Designing a minibinder against a WXG100 family protein

The target is a WXG100 family type VII secretion target from Lactobacillales.

Target sequence: MSKIEINGSELTSAIETATSMQKAIKDSLSKADKLQAKLKDCKWRGEAKQSFVAYFDLIHQYHQDFEKALNKQKKALKFLDEAIPDFDSLPAPTKVRNL

Starting binder: EDLSEEAKDFAKSLAKEQKAVQKLLAILFGDDDDDDDDDDESSEKKAQKKKFKSPNVVLNKSINMVLQLAENGGGDDFSFDFL

Predicted complex (target, then binder):
Amino acid sequence: MSKIEINGSELTSAIETATSMQKAIKDSLSKADKLQAKLKDCKWRGEAKQSFVAYFDLIHQYHQDFEKALNKQKKALKFLDEAIPDFDSLPAPTKVRNL
Amino acid sequence: EDLSEEAKDFAKSLAKEQKAVQKLLAILFGDDDDDDDDDDESSEKKAQKKKFKSPNVVLNKSINMVLQLAENGGGDDFSFDFL
């Protein structure tokens, strides 16, 4: 069984930071959609554009995957955070850092 | 043109995202983030760290690419040397 060594204030900070990061990713996805629309409608042509668009598509897909992974990690952190407020109901009066 | 402005906005958003990634990694893996190259305690933790480290590298390259577009505005002469 793996050890978990994170205190309650760091856990709360991690959840807040993960939430802010998810918002930043969604904002980046919105900006990416705008840039994609401009790329389709602009006068830019050629090999450089094609290379940029190919890489841009990869970045766009990567952001979607990253947002999914972040959401999964955030849910795991929230589950742990909810368990801490019920500490008096749990078997150990000290945190489960020795197990 | 407008492409340059949209590229600049995307680059700014990517920069914010990159800072958020670095901050989250420090909080989640801060206790072992300094020594991560040497000590991996579990495959699950290592896999999670790979996912977050990879976005930081991708974001850095993406910011450079998008800033090149913003500066040049695209165009026929634009040389994209990131690839």

Every structure and binding outcome here is a computed prediction, not a measurement.

1. In the binder, Ala20 in helix 1 rests on target Met21, and Pro55 in helix 2 on target Tyr62 and Phe66. Should we expect Ala20 to Leu with Pro55 to Gln to boost binding? Result: Yes, a boost is predicted, and this design becomes the parent. Leu20 spans target Thr17, Ser20 and Met21, while Gln55 keeps only Phe66. Leucine may bury more surface, but neither change can be credited alone.

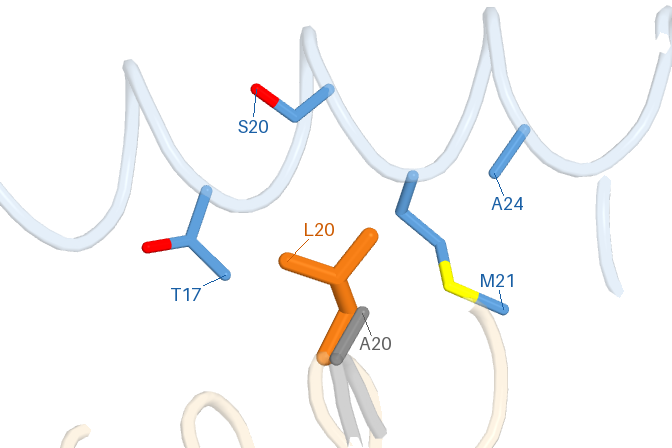
Ala20 to Leu, with the old side chain gray, the new one orange, and target Thr17, Ser20, Met21 and Ala24 blue. Here and below, any dashes link polar atoms that lie close in one sampled model; a bond that most other predictions lack is treated as absent in the text.

2. Binder Leu14, in helix 1, only grazes target Ser28 and His63. Does binding rise after Leu14 to Phe? Result: No, predicted binding falls sharply, and the parent stays. The complex cannot be modelled reliably, so there are no new contacts to interpret. The ring may be too bulky here.

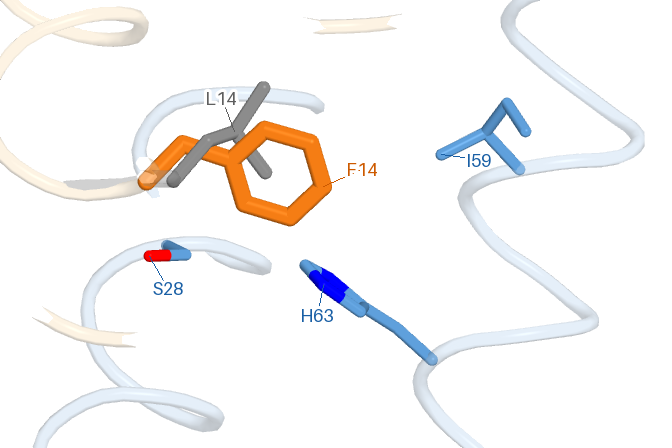
Leu14 to Phe, with target Ser28, Ile59 and His63.

3. Binder Leu24, in helix 1, lies against target Ala14, Thr17 and Ala18, and Val58, in helix 2, against target Tyr62. How should Leu24 to Phe with Val58 to Met rank against the parent? Result: Level in predicted binding, so neither is kept. Phe24 additionally reaches target Met21, Gln73 and Leu77, and Met58 stays on Tyr62. Contacts lost by binder Ser13 and Glu17 may offset the gain.

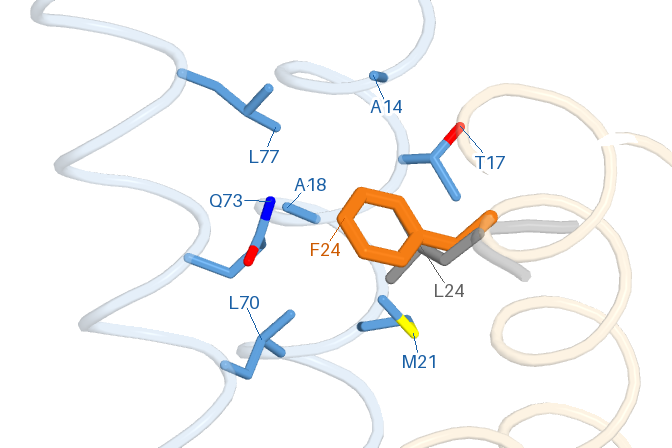
Leu24 to Phe, with target Ala14, Thr17, Ala18, Met21, Gln73 and Leu77.

4. Binder Ser79, in the tail loop, has no lasting contact with the target. Should we expect Ser79 to Asn to strengthen binding? Result: Yes, a gain is predicted, and Asn79 joins the parent. It makes no lasting contact either, so the contacts do not explain the improvement.

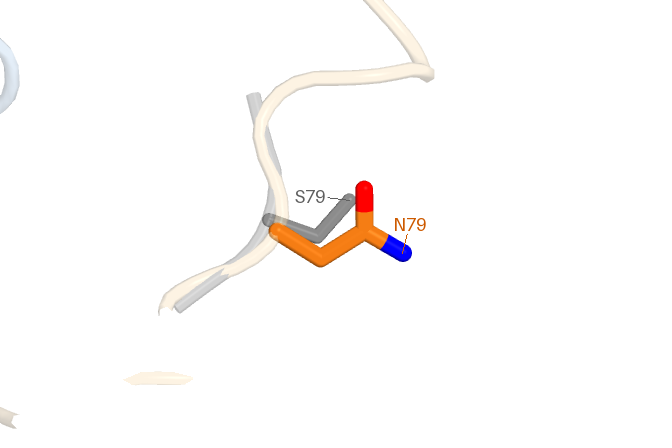
Ser79 to Asn, with no target residue near enough to draw.

5. Binder Leu24 touches target Ala14, Thr17 and Ala18, while Lys45 in helix 2 has no regular partner. Does binding rise after Leu24 to Phe with Lys45 to Gln? Result: No, it is predicted to stay flat, and the parent stands. The ring adds target Met21, Leu70, Gln73 and Leu77, and Gln45 brushes target Ser2 and Ile4. Binder Ser13 and Glu17 again lose contacts, suggesting a trade along helix 1.

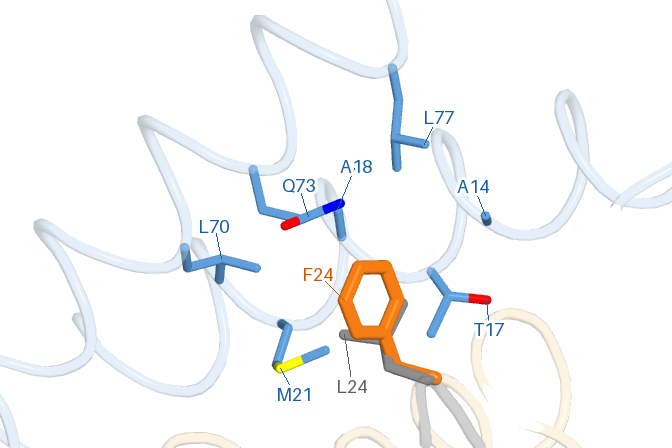
Leu24 to Phe, with target Ala14, Thr17, Ala18, Met21, Leu70, Gln73 and Leu77.

6. Binder Asp2, in the opening loop, forms a salt bridge with target Lys38, and Gln48, in helix 2, skims target Ala69, Lys72 and Gln73. Where should Asp2 to Ser with Gln48 to Glu rank? Result: Above the parent in predicted binding, and both changes carry forward. Ser2 lets go of Lys38, binder Glu1 gains a backbone hydrogen bond to it, and Glu48 just brushes Gln73. The new bond, or a longer-range attraction between Glu48 and target Lys72, might help, but the changes are not separated.

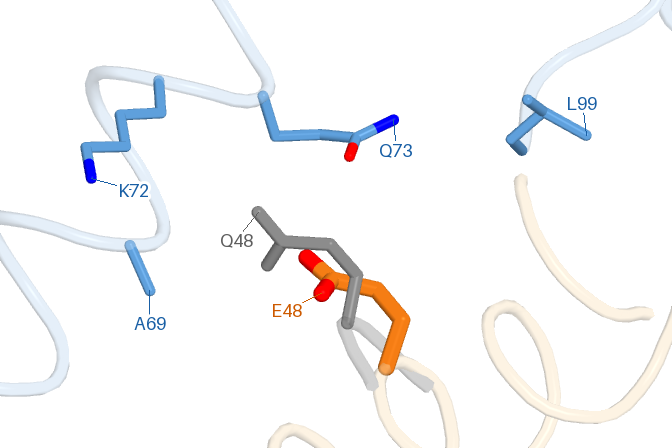
Gln48 to Glu, with target Ala69, Lys72, Gln73 and Leu99.

7. Binder Leu24 sits on target Ala14, Thr17 and Ala18, and Asp40 in helix 2 has no stable contact. Should we expect a boost from Leu24 to Tyr with Asp40 to Gly? Result: No, expect no change, and neither is kept. Tyr24 adds target Met21, Gln73 and Leu77 and hydrogen bonds to Gln73. Binder Leu28 shifts from target Leu77 to Ala14, so the ring may mostly redistribute packing.

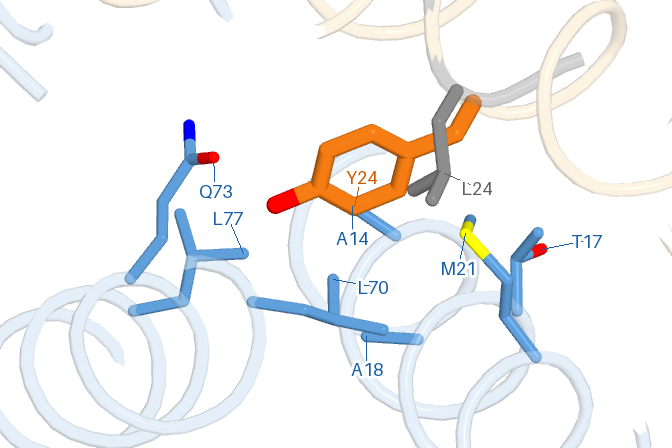
Leu24 to Tyr, with target Ala14, Thr17, Ala18, Met21, Gln73 and Leu77.

8. Binder Glu17, in helix 1, hydrogen bonds to target Ser28 and His63 and lies along Met21, Ala24 and Ile25. Phe78, in the binder's tail, rests on target Trp44 and Phe52. Does binding rise after Glu17 to Phe with Phe78 to Asn? Result: No, it is predicted to fall, and the parent stays. Phe17 keeps much of the packing and reaches target Phe66 but loses the hydrogen bonds, while Asn78 only grazes target Ala48. Either the polar loss or the aromatic loss could be responsible.

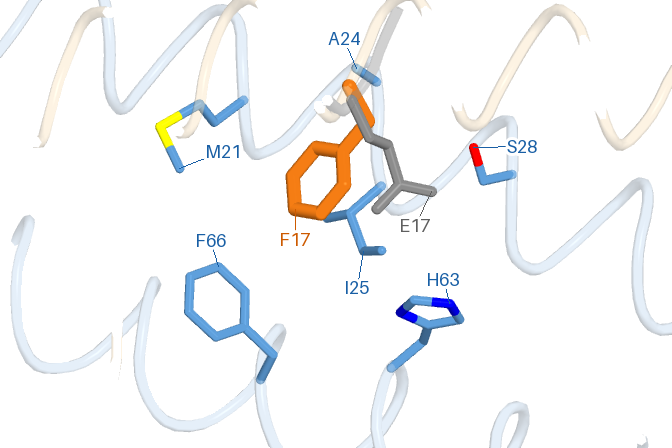
Glu17 to Phe, with target Met21, Ala24, Ile25, Ser28, His63 and Phe66.

9. Binder Val58 meets target Tyr62, and Asp76, in the tail, lightly touches target Trp44, Arg45 and Ala48. How should Val58 to Ile with Asp76 to Pro rank? Result: Level with the parent in modelled binding, so both are dropped. Ile58 stays on Tyr62, Pro76 remains peripheral, and binder Gly75 gains a backbone hydrogen bond to Trp44. The new side chains probably do much the same work as the old.

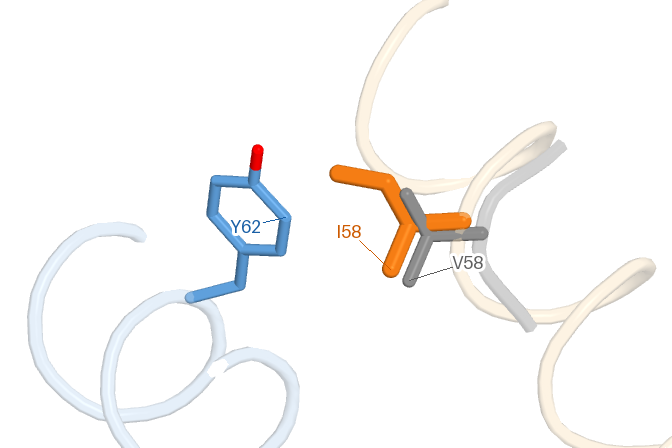
Val58 to Ile, with target Tyr62.

10. Binder Leu24 still contacts target Ala14, Thr17 and Ala18. Should we expect Leu24 to Tyr alone to boost binding? Result: No, predicted binding is unchanged, and leucine stays. Tyrosine again reaches target Met21 and Leu77 and hydrogen bonds to Gln73, but binder Glu17 loses some packing. Every aromatic design at position 24 shows such a loss, which may cancel the benefit of a larger ring.

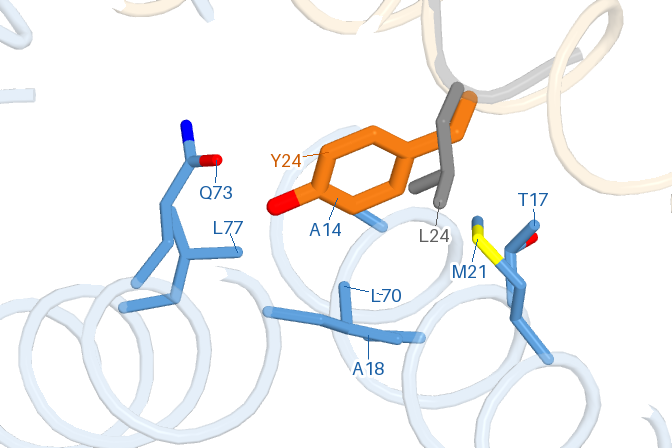
Leu24 to Tyr, with target Ala14, Thr17, Ala18, Met21, Gln73 and Leu77.

11. Binder Glu17 combines packing along target Met21, Ala24 and Ile25 with hydrogen bonds to Ser28 and His63. Does binding rise after Glu17 to Leu? Result: No, computed binding falls, and glutamate stays. Leu17 still meets Met21, Ala24 and Ile25 but cannot form those bonds, and binder Ser13 loses its bond to the Ser28 backbone. The Phe17 design shares these losses, suggesting that this site needs a polar tip as well as packing.

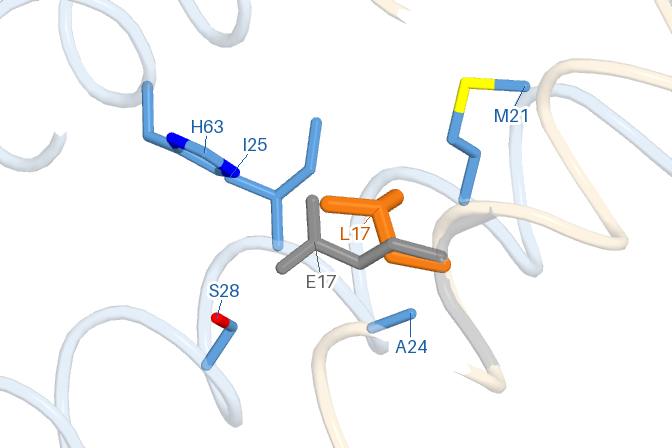
Glu17 to Leu, with target Met21, Ala24, Ile25, Ser28 and His63.

12. Binder Lys45 now skims target Ile4 and Asn98, and binder Asp76 skims target Trp44, Arg45 and Ala48. Where should Lys45 to Gln with Asp76 to Pro rank? Result: Alongside the parent in predicted binding, so neither is adopted. Gln45 grazes target Asn98 and Leu99, and Pro76 grazes Trp44 and Ala48. Both positions seem too marginal for these changes to matter.

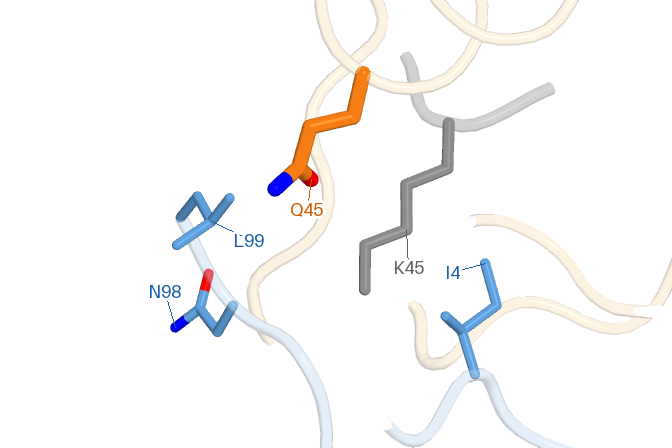
Lys45 to Gln, with target Ile4, Asn98 and Leu99.

13. In binder helix 1, Ala7 sits against target Leu35 and Lys23 against target Thr17. Should we expect Ala7 to Ser with Lys23 to Ile to boost binding? Result: No, expect a large decline, and the parent stays. Ile23 retains Thr17, but Ser7 scarcely reaches Leu35, and binder Leu3 loses target Lys38. A hydroxyl may suit the greasy Leu35 patch poorly, or the changes may weaken the helix. Neither is isolated, and the modest contact losses do not explain the size of the drop.

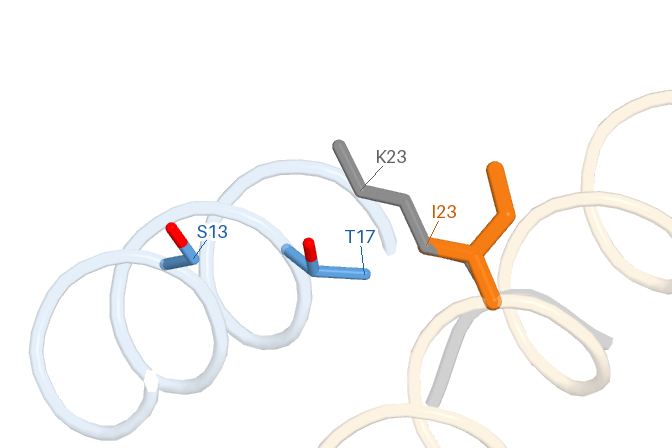
Lys23 to Ile, with target Ser13 and Thr17.

14. Binder Asp40 has no regular partner, while binder Val58 touches target Tyr62. Does binding rise after Asp40 to Gly with Val58 to Ile? Result: No, it stays flat in the prediction, and neither is kept. Gly40 brushes target Ser2, and Ile58 holds Tyr62. Valine, isoleucine and methionine all appear adequate against this ring.

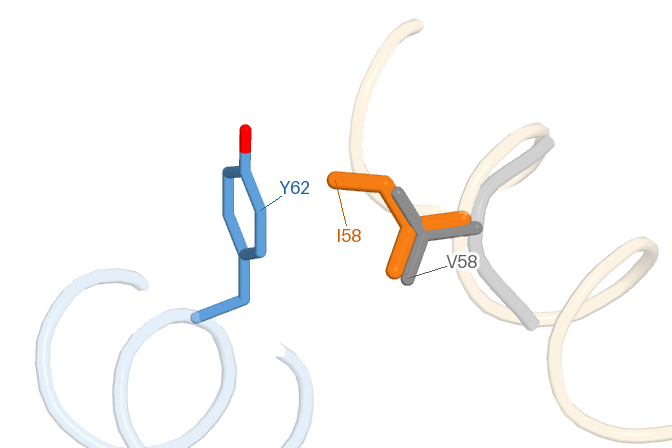
Val58 to Ile, beside target Tyr62.

15. Binder Gln55 touches target Phe66, and Phe80, in the tail, covers target Ala48, Ser51 and Phe52. How should Gln55 to Met with Phe80 to Ser rank? Result: Level in predicted binding, so the parent stands. Met55 spreads over target Tyr62, His63 and Phe66, while Ser80 makes no lasting contact. A gain may balance a loss, or both changes may matter little.

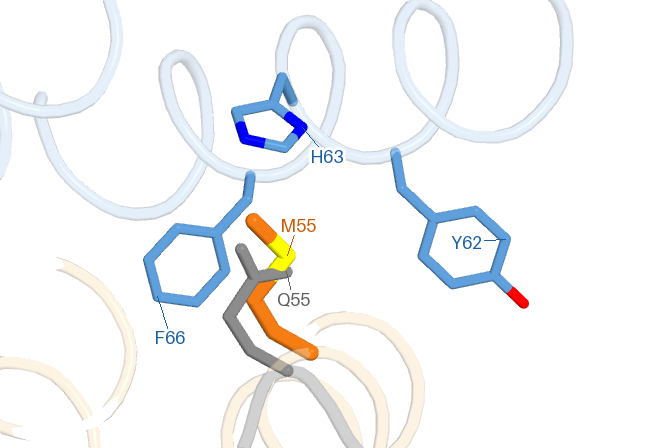
Gln55 to Met, with target Tyr62, His63 and Phe66.

16. Binder Lys51, in helix 2, only just reaches target Phe66. Should we expect Lys51 to Met to improve binding? Result: No, expect no change, and lysine stays. Met51 settles against target Phe66 and Ala69, but this extra nonpolar contact apparently adds little.

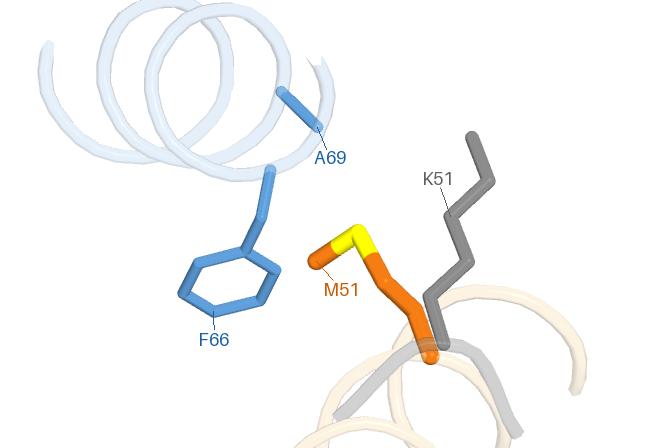
Lys51 to Met, with target Phe66 and Ala69.

17. Binder Glu6, in helix 1, lies against target Leu35 and Lys38, and binder Val58 against target Tyr62. Does binding rise after Glu6 to Leu with Val58 to Ile? Result: No, modelled binding holds steady, and both are dropped. Leu6 keeps the old partners and adds target Lys34, while Ile58 stays on Tyr62. Position 6 may therefore rely more on packing than on charge.

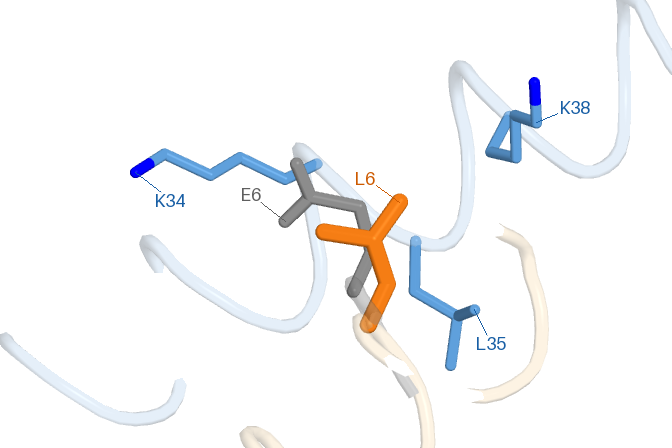
Glu6 to Leu, with target Lys34, Leu35 and Lys38.

18. Binder Asp39, in the loop between the helices, has no stable contact, and binder Lys45 skims target Ile4 and Asn98. Where should Asp39 to Glu with Lys45 to Gln rank? Result: Even with the parent in predicted binding, so neither is kept. Glu39 remains unengaged and Gln45 only brushes target Ser2 and Lys3, presumably leaving the main interface undisturbed.

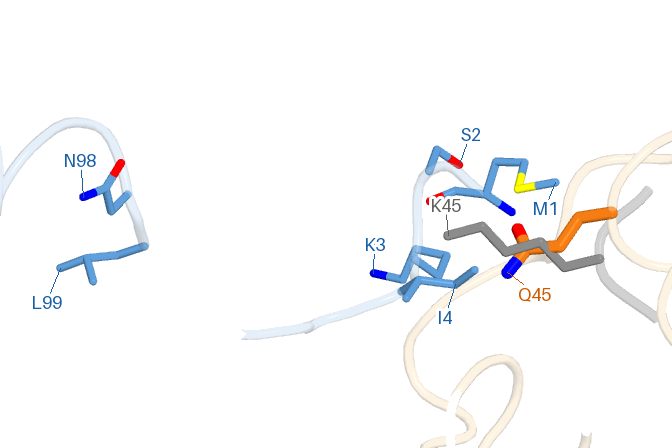
Lys45 to Gln, with target Ser2, Lys3, Ile4 and Asn98.

19. Binder Glu41, in helix 2, has no consistent target partner. Should we expect Glu41 to Leu to boost binding? Result: No, no change is predicted, and the parent stays. Binder Val21 picks up target Phe66, but Leu41 finds no partner, so it likely has little to bury.

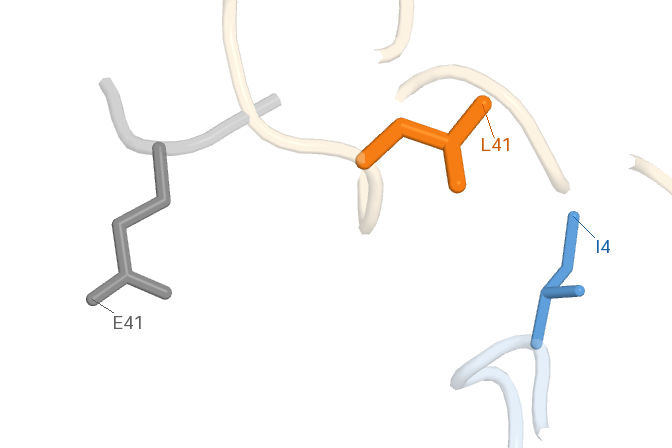
Glu41 to Leu, with the old binder laid onto the new pose and target Ile4 drawn.

The best overall is design 6, which carries Asp2 to Ser, Ala20 to Leu, Gln48 to Glu, Pro55 to Gln and Ser79 to Asn. It is predicted to bind far better than the start, and its interface is modelled with confidence.

Final binder: ESLSEEAKDFAKSLAKEQKLVQKLLAILFGDDDDDDDDDDESSEKKAEKKKFKSQNVVLNKSINMVLQLAENGGGDDFNFDFL

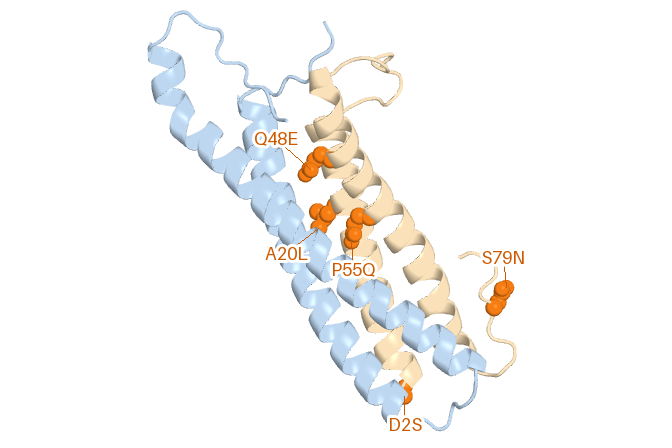
The whole final complex, with the target pale blue, the binder pale orange and side chains that differ from the start as orange spheres.

What, then, does this target want from a binder? The predictions favor a long, largely nonpolar face with a polar center. At that center, binder Ser13 and Glu17 hydrogen bond to target Ser28, and Glu17 also to target His63. On one side, binder Leu3, Ala7 and Phe10 cover the target helix around Leu35. On the other, binder Leu20, Leu24 and Ile27 follow it from Met21 back to Glu10.

In helix 2, binder Phe52, Gln55 and Val58 meet the target's Tyr62 and Phe66 patch, where a medium nonpolar side chain seems enough at position 58. Binder Met65, Leu69, Phe78 and Phe80 cover the patch formed by target Trp44, Phe52 and Tyr55. Many of these roles are inferred from modelled contacts and are not tested singly.

The predictions favor keeping Leu20 with Gln55, Ser2 with Glu48, and Asn79. They disfavor phenylalanine at binder position 14, a nonpolar replacement for Glu17, and Ser7 combined with Ile23. They give no reward for aromatic rings at position 24 or for the peripheral changes tried at 39, 40, 41, 45 and 76, and they favor preserving the central hydrogen bonds over simply adding contact.